# Substitutions in a nanobody designed against EEF1A lysine methyltransferase 3

The target was EEF1A lysine methyltransferase 3 from Mesangiospermae.

Target sequence: MVAGESDEDETDPMKVLLPDEPEVEKRLTSADEDAQKQRLQDNHIHSIDTTVVIRQLPSQGLSFQLWPAATTLVTLLDQLRSHPTNSPLSPILSALSNGQDHRPLRILELGSGTGLVGIVAAATLSANVTVTDLPHVIPNLQFNVQMNSHIWGPHGGTVEVAPLRWGEADDVELIGREFDLILASDVVYHDHLYDPLLQTLRMLMGLEGADNKKMMFVMAHLRRWKKESAFFRKAKKLFQVETLHVDRPTQGSRVGVVTYSFRGKSQNFE

Starting nanobody, numbered sequentially along the chain: EVQLVESGGGLVQAGGSLRLSCVASGITSFSAYVAWYRQPPGNERDWVATIKGDKGLYADSVKGRFTVSRDNAKNTLYLQMNSLEPEDTATYYCWDNYLVIWGQGTLVTVSS

Predicted structure:
Amino acid sequence: MVAGESDEDETDPMKVLLPDEPEVEKRLTSADEDAQKQRLQDNHIHSIDTTVVIRQLPSQGLSFQLWPAATTLVTLLDQLRSHPTNSPLSPILSALSNGQDHRPLRILELGSGTGLVGIVAAATLSANVTVTDLPHVIPNLQFNVQMNSHIWGPHGGTVEVAPLRWGEADDVELIGREFDLILASDVVYHDHLYDPLLQTLRMLMGLEGADNKKMMFVMAHLRRWKKESAFFRKAKKLFQVETLHVDRPTQGSRVGVVTYSFRGKSQNFE
Amino acid sequence: EVQLVESGGGLVQAGGSLRLSCVASGITSFSAYVAWYRQPPGNERDWVATIKGDKGLYADSVKGRFTVSRDNAKNTLYLQMNSLEPEDTATYYCWDNYLVIWGQGTLVTVSS
Repeated sequence: MVAGESDEDETDPMKVLLPDEPEVEKRLTSADEDAQKQRLQDNHIHSIDTTVVIRQLPSQGLSFQLWPAATTLVTLLDQLRSHPTNSPLSPILSALSNGQDHRPLRILELGSGTGLVGIVAAATLSANVTVTDLPHVIPNLQFNVQMNSHIWGPHGGTVEVAPLRWGEADDVELIGREFDLILASDVVYHDHLYDPLLQTLRMLMGLEGADNKKMMFVMAHLRRWKKESAFFRKAKKLFQVETLHVDRPTQGSRVGVVTYSFRGKSQNFE
Repeated sequence: EVQLVESGGGLVQAGGSLRLSCVASGITSFSAYVAWYRQPPGNERDWVATIKGDKGLYADSVKGRFTVSRDNAKNTLYLQMNSLEPEDTATYYCWDNYLVIWGQGTLVTVSS
């Protein structure tokens, strides 16, 4: 018996993106709450000359912070609006268009966290966006959506907030399935969530049916752990997965953010 | 001024029932999504239930025991809590996506 040498890089990129010690939620006293409870981050969107302001609550967990893959999607959306012929996202929009639909694009974001990507998508694409996360994330997500409500309206977009637990058919039924595009950033990290995430995508995209619905999933992802390869192996059984864009690695990371498209193997007539 | 006022809390024996109410004032209606959260003593706020239209979603810990409902004519959200357990002891809050505020909450204490 020979031990495999096929271990993928076991580099721990989380040191670049997370604190040096395990994240621990702690309760703040009232005095500490003023000093440490929140961080506001300005995110300038060049194509619409507007700043999206995001409240982060770092002590409350991962879904209350901004991560690099979200920044990648925001940059791609901003670039698409400014220079559509040079954008990695233009083929996605072309694939979703058939020249017969004049309605706004309908977008669902999975694992929206602070809401930055969905807010920007609504404005830059003039889209009707539903942003989602776990129920305990919803209050901060809605706060950020409300705080930025002036941003998408002038561009004809909308933003709605809904709870969505992955793998729960009841949650999908409540939200509905009337979307053209599903977005996510940095949603592949806990391996016990890989199957629930894929099941959610199957339900939303109708992968058992043979309808002619042109729905795509676009995900930005920073590879952090070897185990994440299992997600992609499972996904490729259900989807055609293509690389749309690769960012350069940042300092302290061996890889850059990669943006992928996923489409059901039987959904595309193009 | 827009307010959310929770009521109906109190002390109850394990196995008992309570019905909580949340009244919104200063608005004409709740948003499409309205929810109950709870904060156990010394702990973080947890989700309990969300309602849209007449359909409710529930946390696993309360599914089958709690029922969320709304009366749009009265701008009132309800939480029917049955088969209460000591672990249900918490301050209960309602949340409306449109209002983006918390009320004072209503304390539920379940004694063994």

All structures and binding outcomes described here were predicted by computation, and none was measured.

## V100H

The first variant placed histidine at CDR3 position 100, where valine had rested against Q142, F143 and Q146 of a target helix. The substitution was predicted to destabilize the complex severely. H100 retained contact with F143 alone, suggesting that a rigid ring fitted this helical face less well than the compact valine. The starting design remained the current lead.

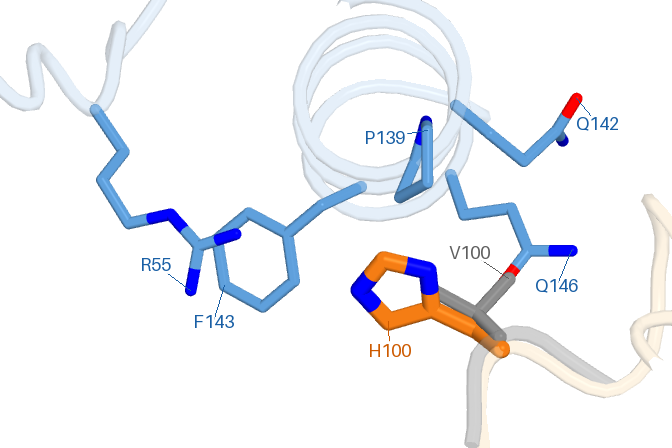
V100H beside target Q142, F143 and Q146, with the old side chain in gray, the new one in orange and target residues in blue. Dashes in these pictures mark polar contacts in a single prediction; some don't hold up in repeat predictions, and the text doesn't count them.

## Y58W/N97Q

In CDR2, Y58 had formed a hydrogen bond through its backbone to target R165. In CDR3, N97 had touched target Q142, bonding to it through the binder's backbone, and had also bonded to the backbone of target V161. With both replaced, the modelled interface improved, and this variant became the current lead.

W58 preserved the bond to R165. Q97 lost the link to V161 but hydrogen-bonded to Q142 through its side chain, while binder W95 gained contact with target I138. The longer amide may have been better placed to pair with Q142, although the benefit could not be assigned to either substitution alone.

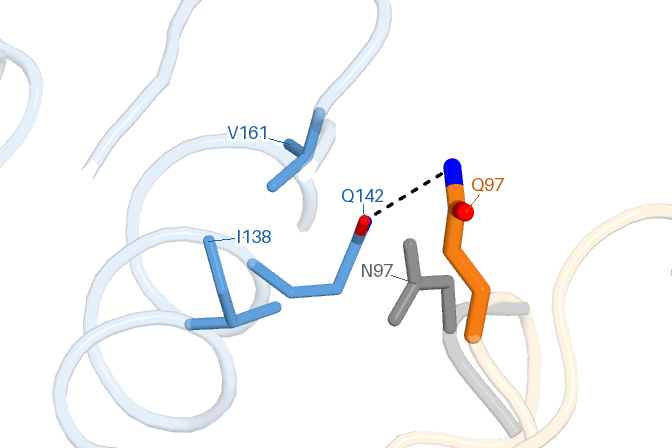
N97Q with target I138, Q142 and V161.

## Y33R/L57E

Y33 in CDR1 had lain against target A162, P163 and L174, and L57 in CDR2 against target D170, D171 and L174. Introducing a charge at both positions gave a far poorer predicted binder, which was not kept. No reliable binding arrangement emerged. Glutamate beside two target aspartates was a plausible source of repulsion, but arginine over a largely nonpolar patch may also have contributed.

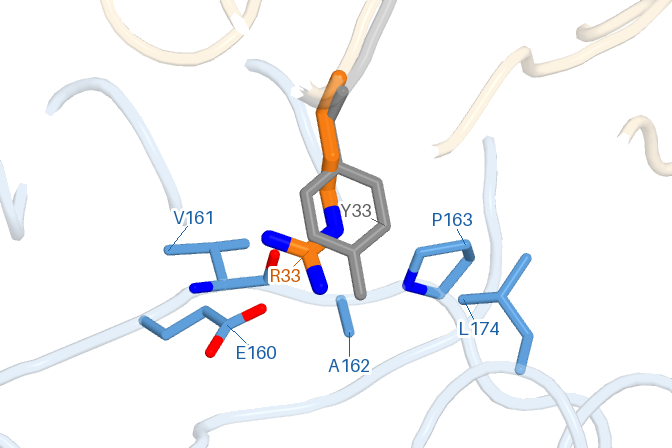
Y33R, superimposed on the earlier design's pose, with target E160, A162, P163 and L174.

## Q97G

Glycine removed the CDR3 side chain that had touched and hydrogen-bonded to target Q142. This was predicted to be deleterious, so Q97 was retained. G97 still bonded to Q142 through its backbone, and binder Y33 picked up target I138 and V161. These contacts apparently did not make up for the missing amide, and glycine may also have loosened the loop.

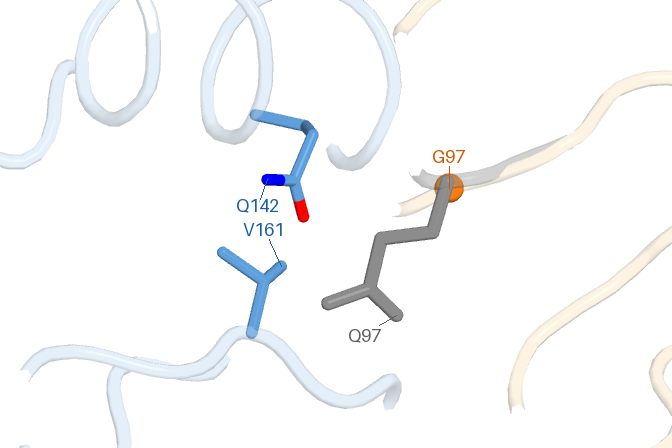
Q97G with target Q142 and V161.

## K55L

K55 in CDR2 had touched target L174 and donated a hydrogen bond to the backbone of target E173. Its replacement by leucine was predicted to be neutral and was not carried forward. L55 kept the L174 contact without the hydrogen bond, and binder T50 gained contact with target P163. The lysine's charged tip thus seemed dispensable when an aliphatic chain remained.

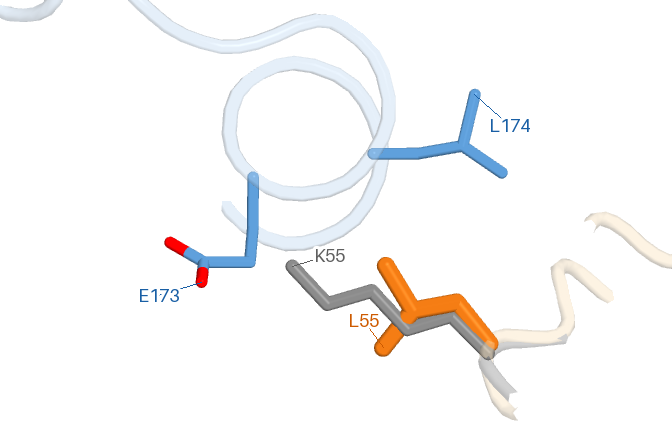
K55L with target E173 and L174.

## Y33S

Here the CDR1 tyrosine covering target A162, P163 and L174 was reduced to serine. The modelled interface neither improved nor deteriorated appreciably, and the current lead stood. S33 made no persistent contact with the target, which implied that the ring had contributed less than its position suggested.

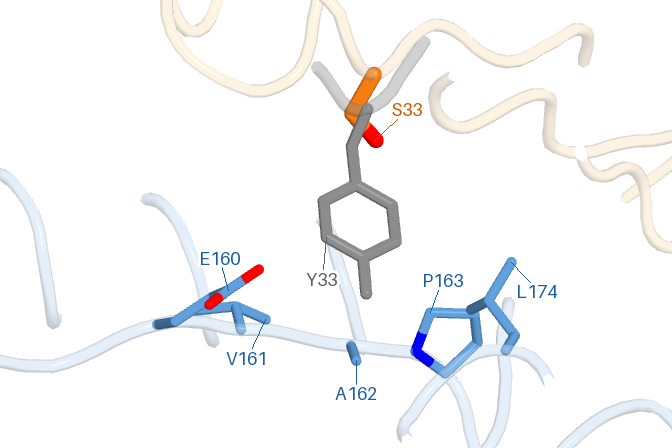
Y33S with target A162, P163 and L174.

## Y33A/K52V

Alanine replaced the same tyrosine, and valine replaced K52 in CDR2, which had touched target L174 and hydrogen-bonded to its backbone. The pair was expected to hurt binding badly and was discarded. The nanobody could no longer be placed on the target with confidence. Since serine had been tolerated at position 33, suspicion fell on the short, branched valine, which lacked lysine's reach and amino group. K52V was not tested alone, however.

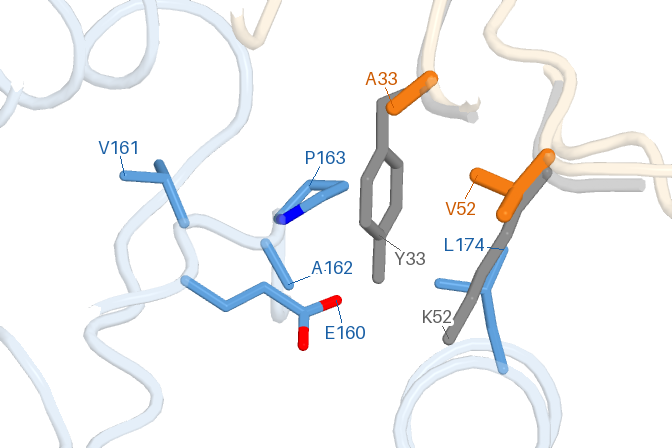
Y33A/K52V, superimposed on the earlier design's pose, with target E160, A162, P163 and L174.

## Y33D/W95Y

This variant put aspartate in place of Y33, over target A162, P163 and L174, and tyrosine in place of CDR3 residue W95, which had covered I138, P139 and Q142 on the target helix. It was predicted to destabilize the complex greatly and was set aside. No dependable pose was found. The smaller ring may have covered the helix inadequately, or the aspartate may have been repelled by nearby target E160; the two explanations could not be separated.

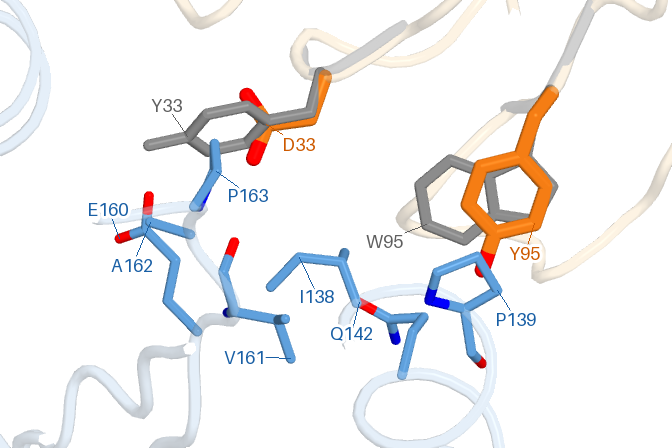
Y33D/W95Y, superimposed on the earlier design's pose, with target I138, P139, Q142, E160 and P163.

## Y33V

Valine was next tried alone in place of the tyrosine facing target A162, P163 and L174. Predicted binding was essentially unchanged, and Y33 stayed. Like serine, V33 had no lasting target contact. The position therefore appeared to accept a small uncharged residue, whether polar or hydrophobic.

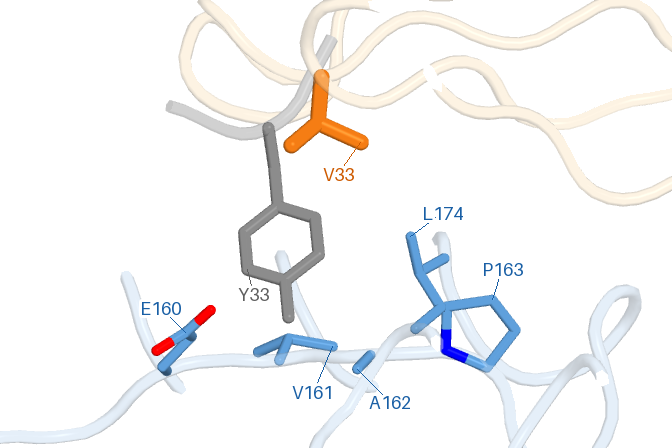
Y33V with target A162, P163 and L174.

## L57E

Glutamate was introduced by itself at CDR2 position 57, where leucine had lain against target D170, D171 and L174. The modelled interface deteriorated sharply, and the current lead was kept.

The nanobody shifted, with E57 forming a salt bridge to target R165 but lying close to the like charge of target E168. Binder R45, W47 and K52 gained contacts with target P139, H136 and D171, respectively, the last a salt bridge. Meanwhile, the hydrogen bonds from W58 to R165 and from Q97 to Q142 were lost, as was the contact of W95 with P139. The acidic patch probably rejected the carboxylate and displaced the binder. This substitution alone could have accounted for the outcome of Y33R/L57E.

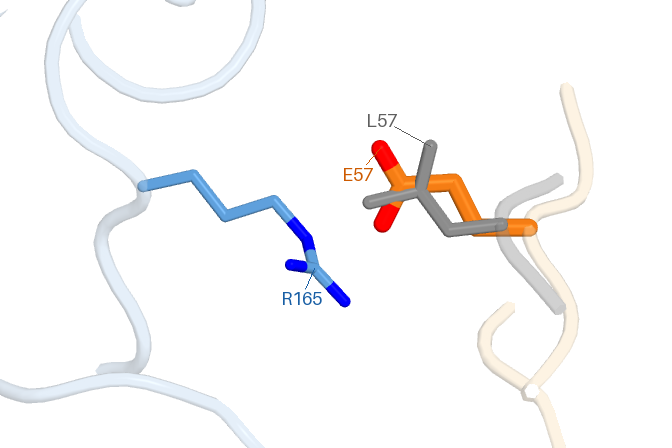
L57E with target R165, the old binder superimposed on the new pose.

## S29L

S29 in CDR1 had made no consistent contact with the target. Exchanging it for leucine produced a better predicted binder, which became the current lead. L29 did not engage the target either, so the contacts offered no explanation; an indirect effect on loop conformation was possible.

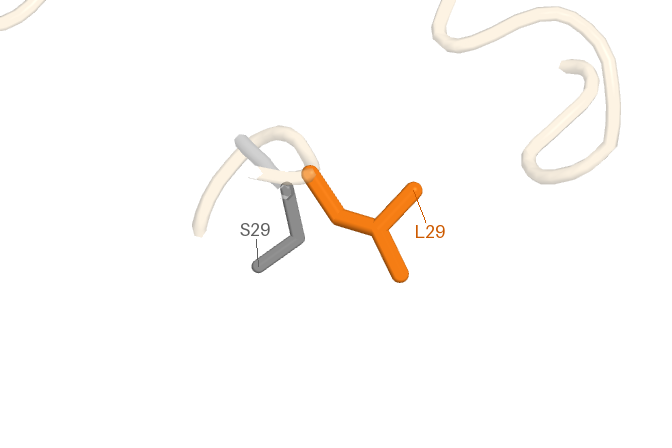
S29L, with the old binder superimposed on the new pose and no target residue close enough to be drawn.

## Y33F/Q97R

In the current lead, Y33 touched only target P163, while Q97 touched and hydrogen-bonded to target Q142. Changing them to phenylalanine and arginine was predicted to be strongly deleterious, and neither was adopted. The pose moved, with F33 contacting V161 and P163, and R97 lying against Q142 without a hydrogen bond. Given the tolerance of position 33 and the cost of Q97G, replacement of the glutamine was the likelier cause.

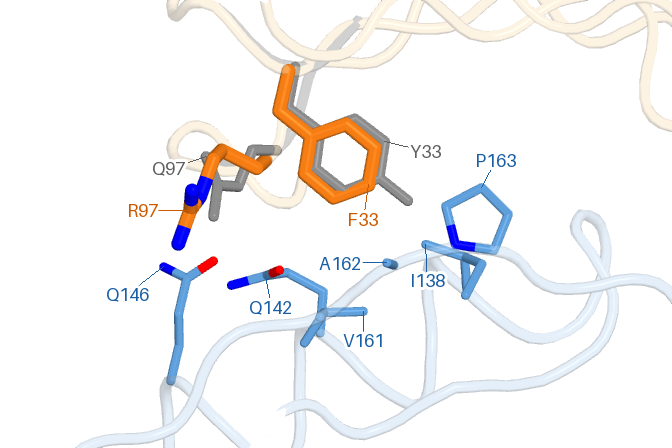
Y33F/Q97R with target I138, Q142, V161 and P163.

## L99N/V100E

Two adjacent CDR3 residues were made polar: L99, which had no regular target contact, and V100, which by then only grazed target F143. Together the substitutions were predicted to stabilize the complex, and the variant became the current lead.

N99 stayed clear of the target, whereas E100 lay against Q142 and Q146. As the pose adjusted, binder Y33 regained target A162 and L174 and T50 met P163, while K52 lost contact with A162 and L174. A flexible, polar glutamate may have suited the two glutamines, but removing the leucine could also have mattered.

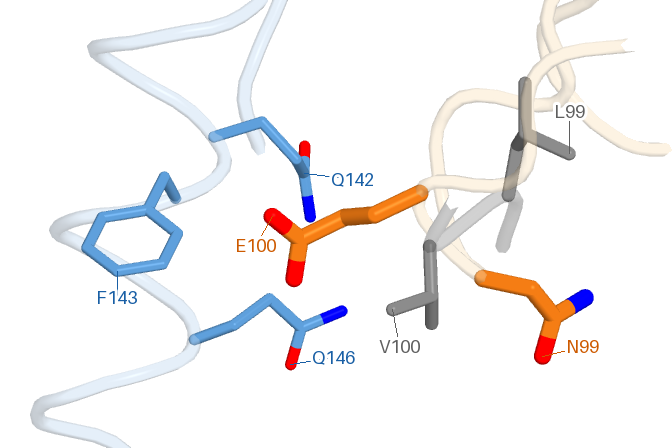
L99N/V100E with target Q142, F143 and Q146, the old binder superimposed on the new pose.

## L57F/E100R

Phenylalanine replaced L57, which had contacted target D170, D171 and L174, and arginine replaced E100, which had contacted target Q142 and Q146. The result was a much poorer predicted binder and was not retained. Its position on the target was left uncertain. The ring may have crowded the leucine's site, or the larger, oppositely charged arginine may have disturbed CDR3 on the helix.

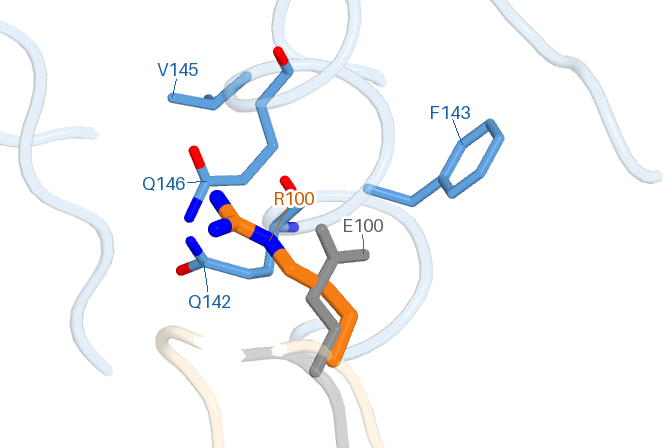
E100R, superimposed on the earlier design's pose, with target Q142, F143 and Q146.

## F30G

F30 in CDR1, which had no sustained contact with the target, was cut back to glycine. The substitution was expected neither to help nor to hurt, and was not carried forward. G30 likewise stayed off the target, consistent with a position outside the interface.

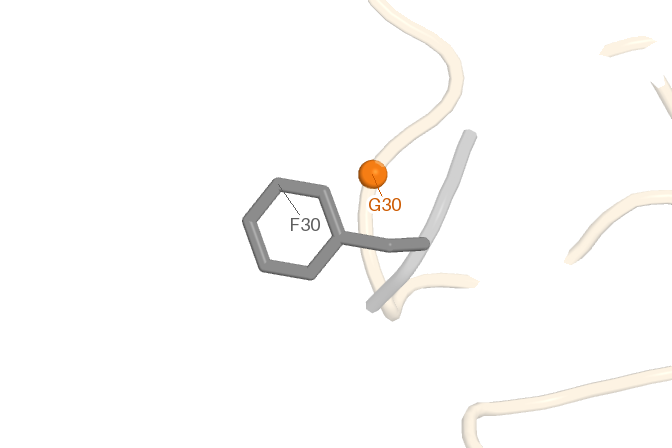
F30G, with no target residue close enough to be drawn.

## The final design and what the predictions favored

The best design overall carried S29L/Y58W/N97Q/L99N/V100E. It was a far better predicted binder than the starting nanobody, and its interface was modelled with confidence.

Final sequence: EVQLVESGGGLVQAGGSLRLSCVASGITLFSAYVAWYRQPPGNERDWVATIKGDKGLWADSVKGRFTVSRDNAKNTLYLQMNSLEPEDTATYYCWDQYNEIWGQGTLVTVSS

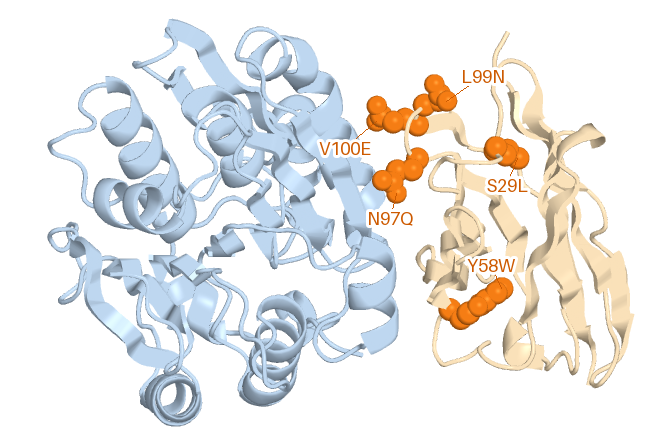
The final complex, with the target in pale blue, the binder in pale orange and side chains differing from the start as orange spheres.

Along the target helix from P135 to Q146, the predictions favored aromatic cover at one end and polar side chains at the other. Binder Y37, W47, W95 and W102 together covered P135, I138 and P139, although only W95 was varied, and never alone. Q97 had clearer support, hydrogen-bonding in the final model to target Q142 and the backbone of V161. Beside Q142 and Q146, glutamate at position 100 was favored in combination with N99.

On the acidic target helix bearing D170, D171 and L174, the predictions favored leucine at binder position 57, with lysines nearby: K63 formed a salt bridge with target D170, and K52 with E160 on the neighboring strand. The backbone of binder W58 held target R165. Position 55 accepted leucine as well as lysine, and position 33 accepted serine or valine. Leucine was preferred to serine at position 29, despite making no contact.

The substitutions most clearly disfavored were glutamate at 57, histidine at 100 and, less severely, glycine at 97. K52V, W95Y, Q97R, L57F, E100R and charged residues at 33 also warranted caution, but each had been tested only as part of a pair.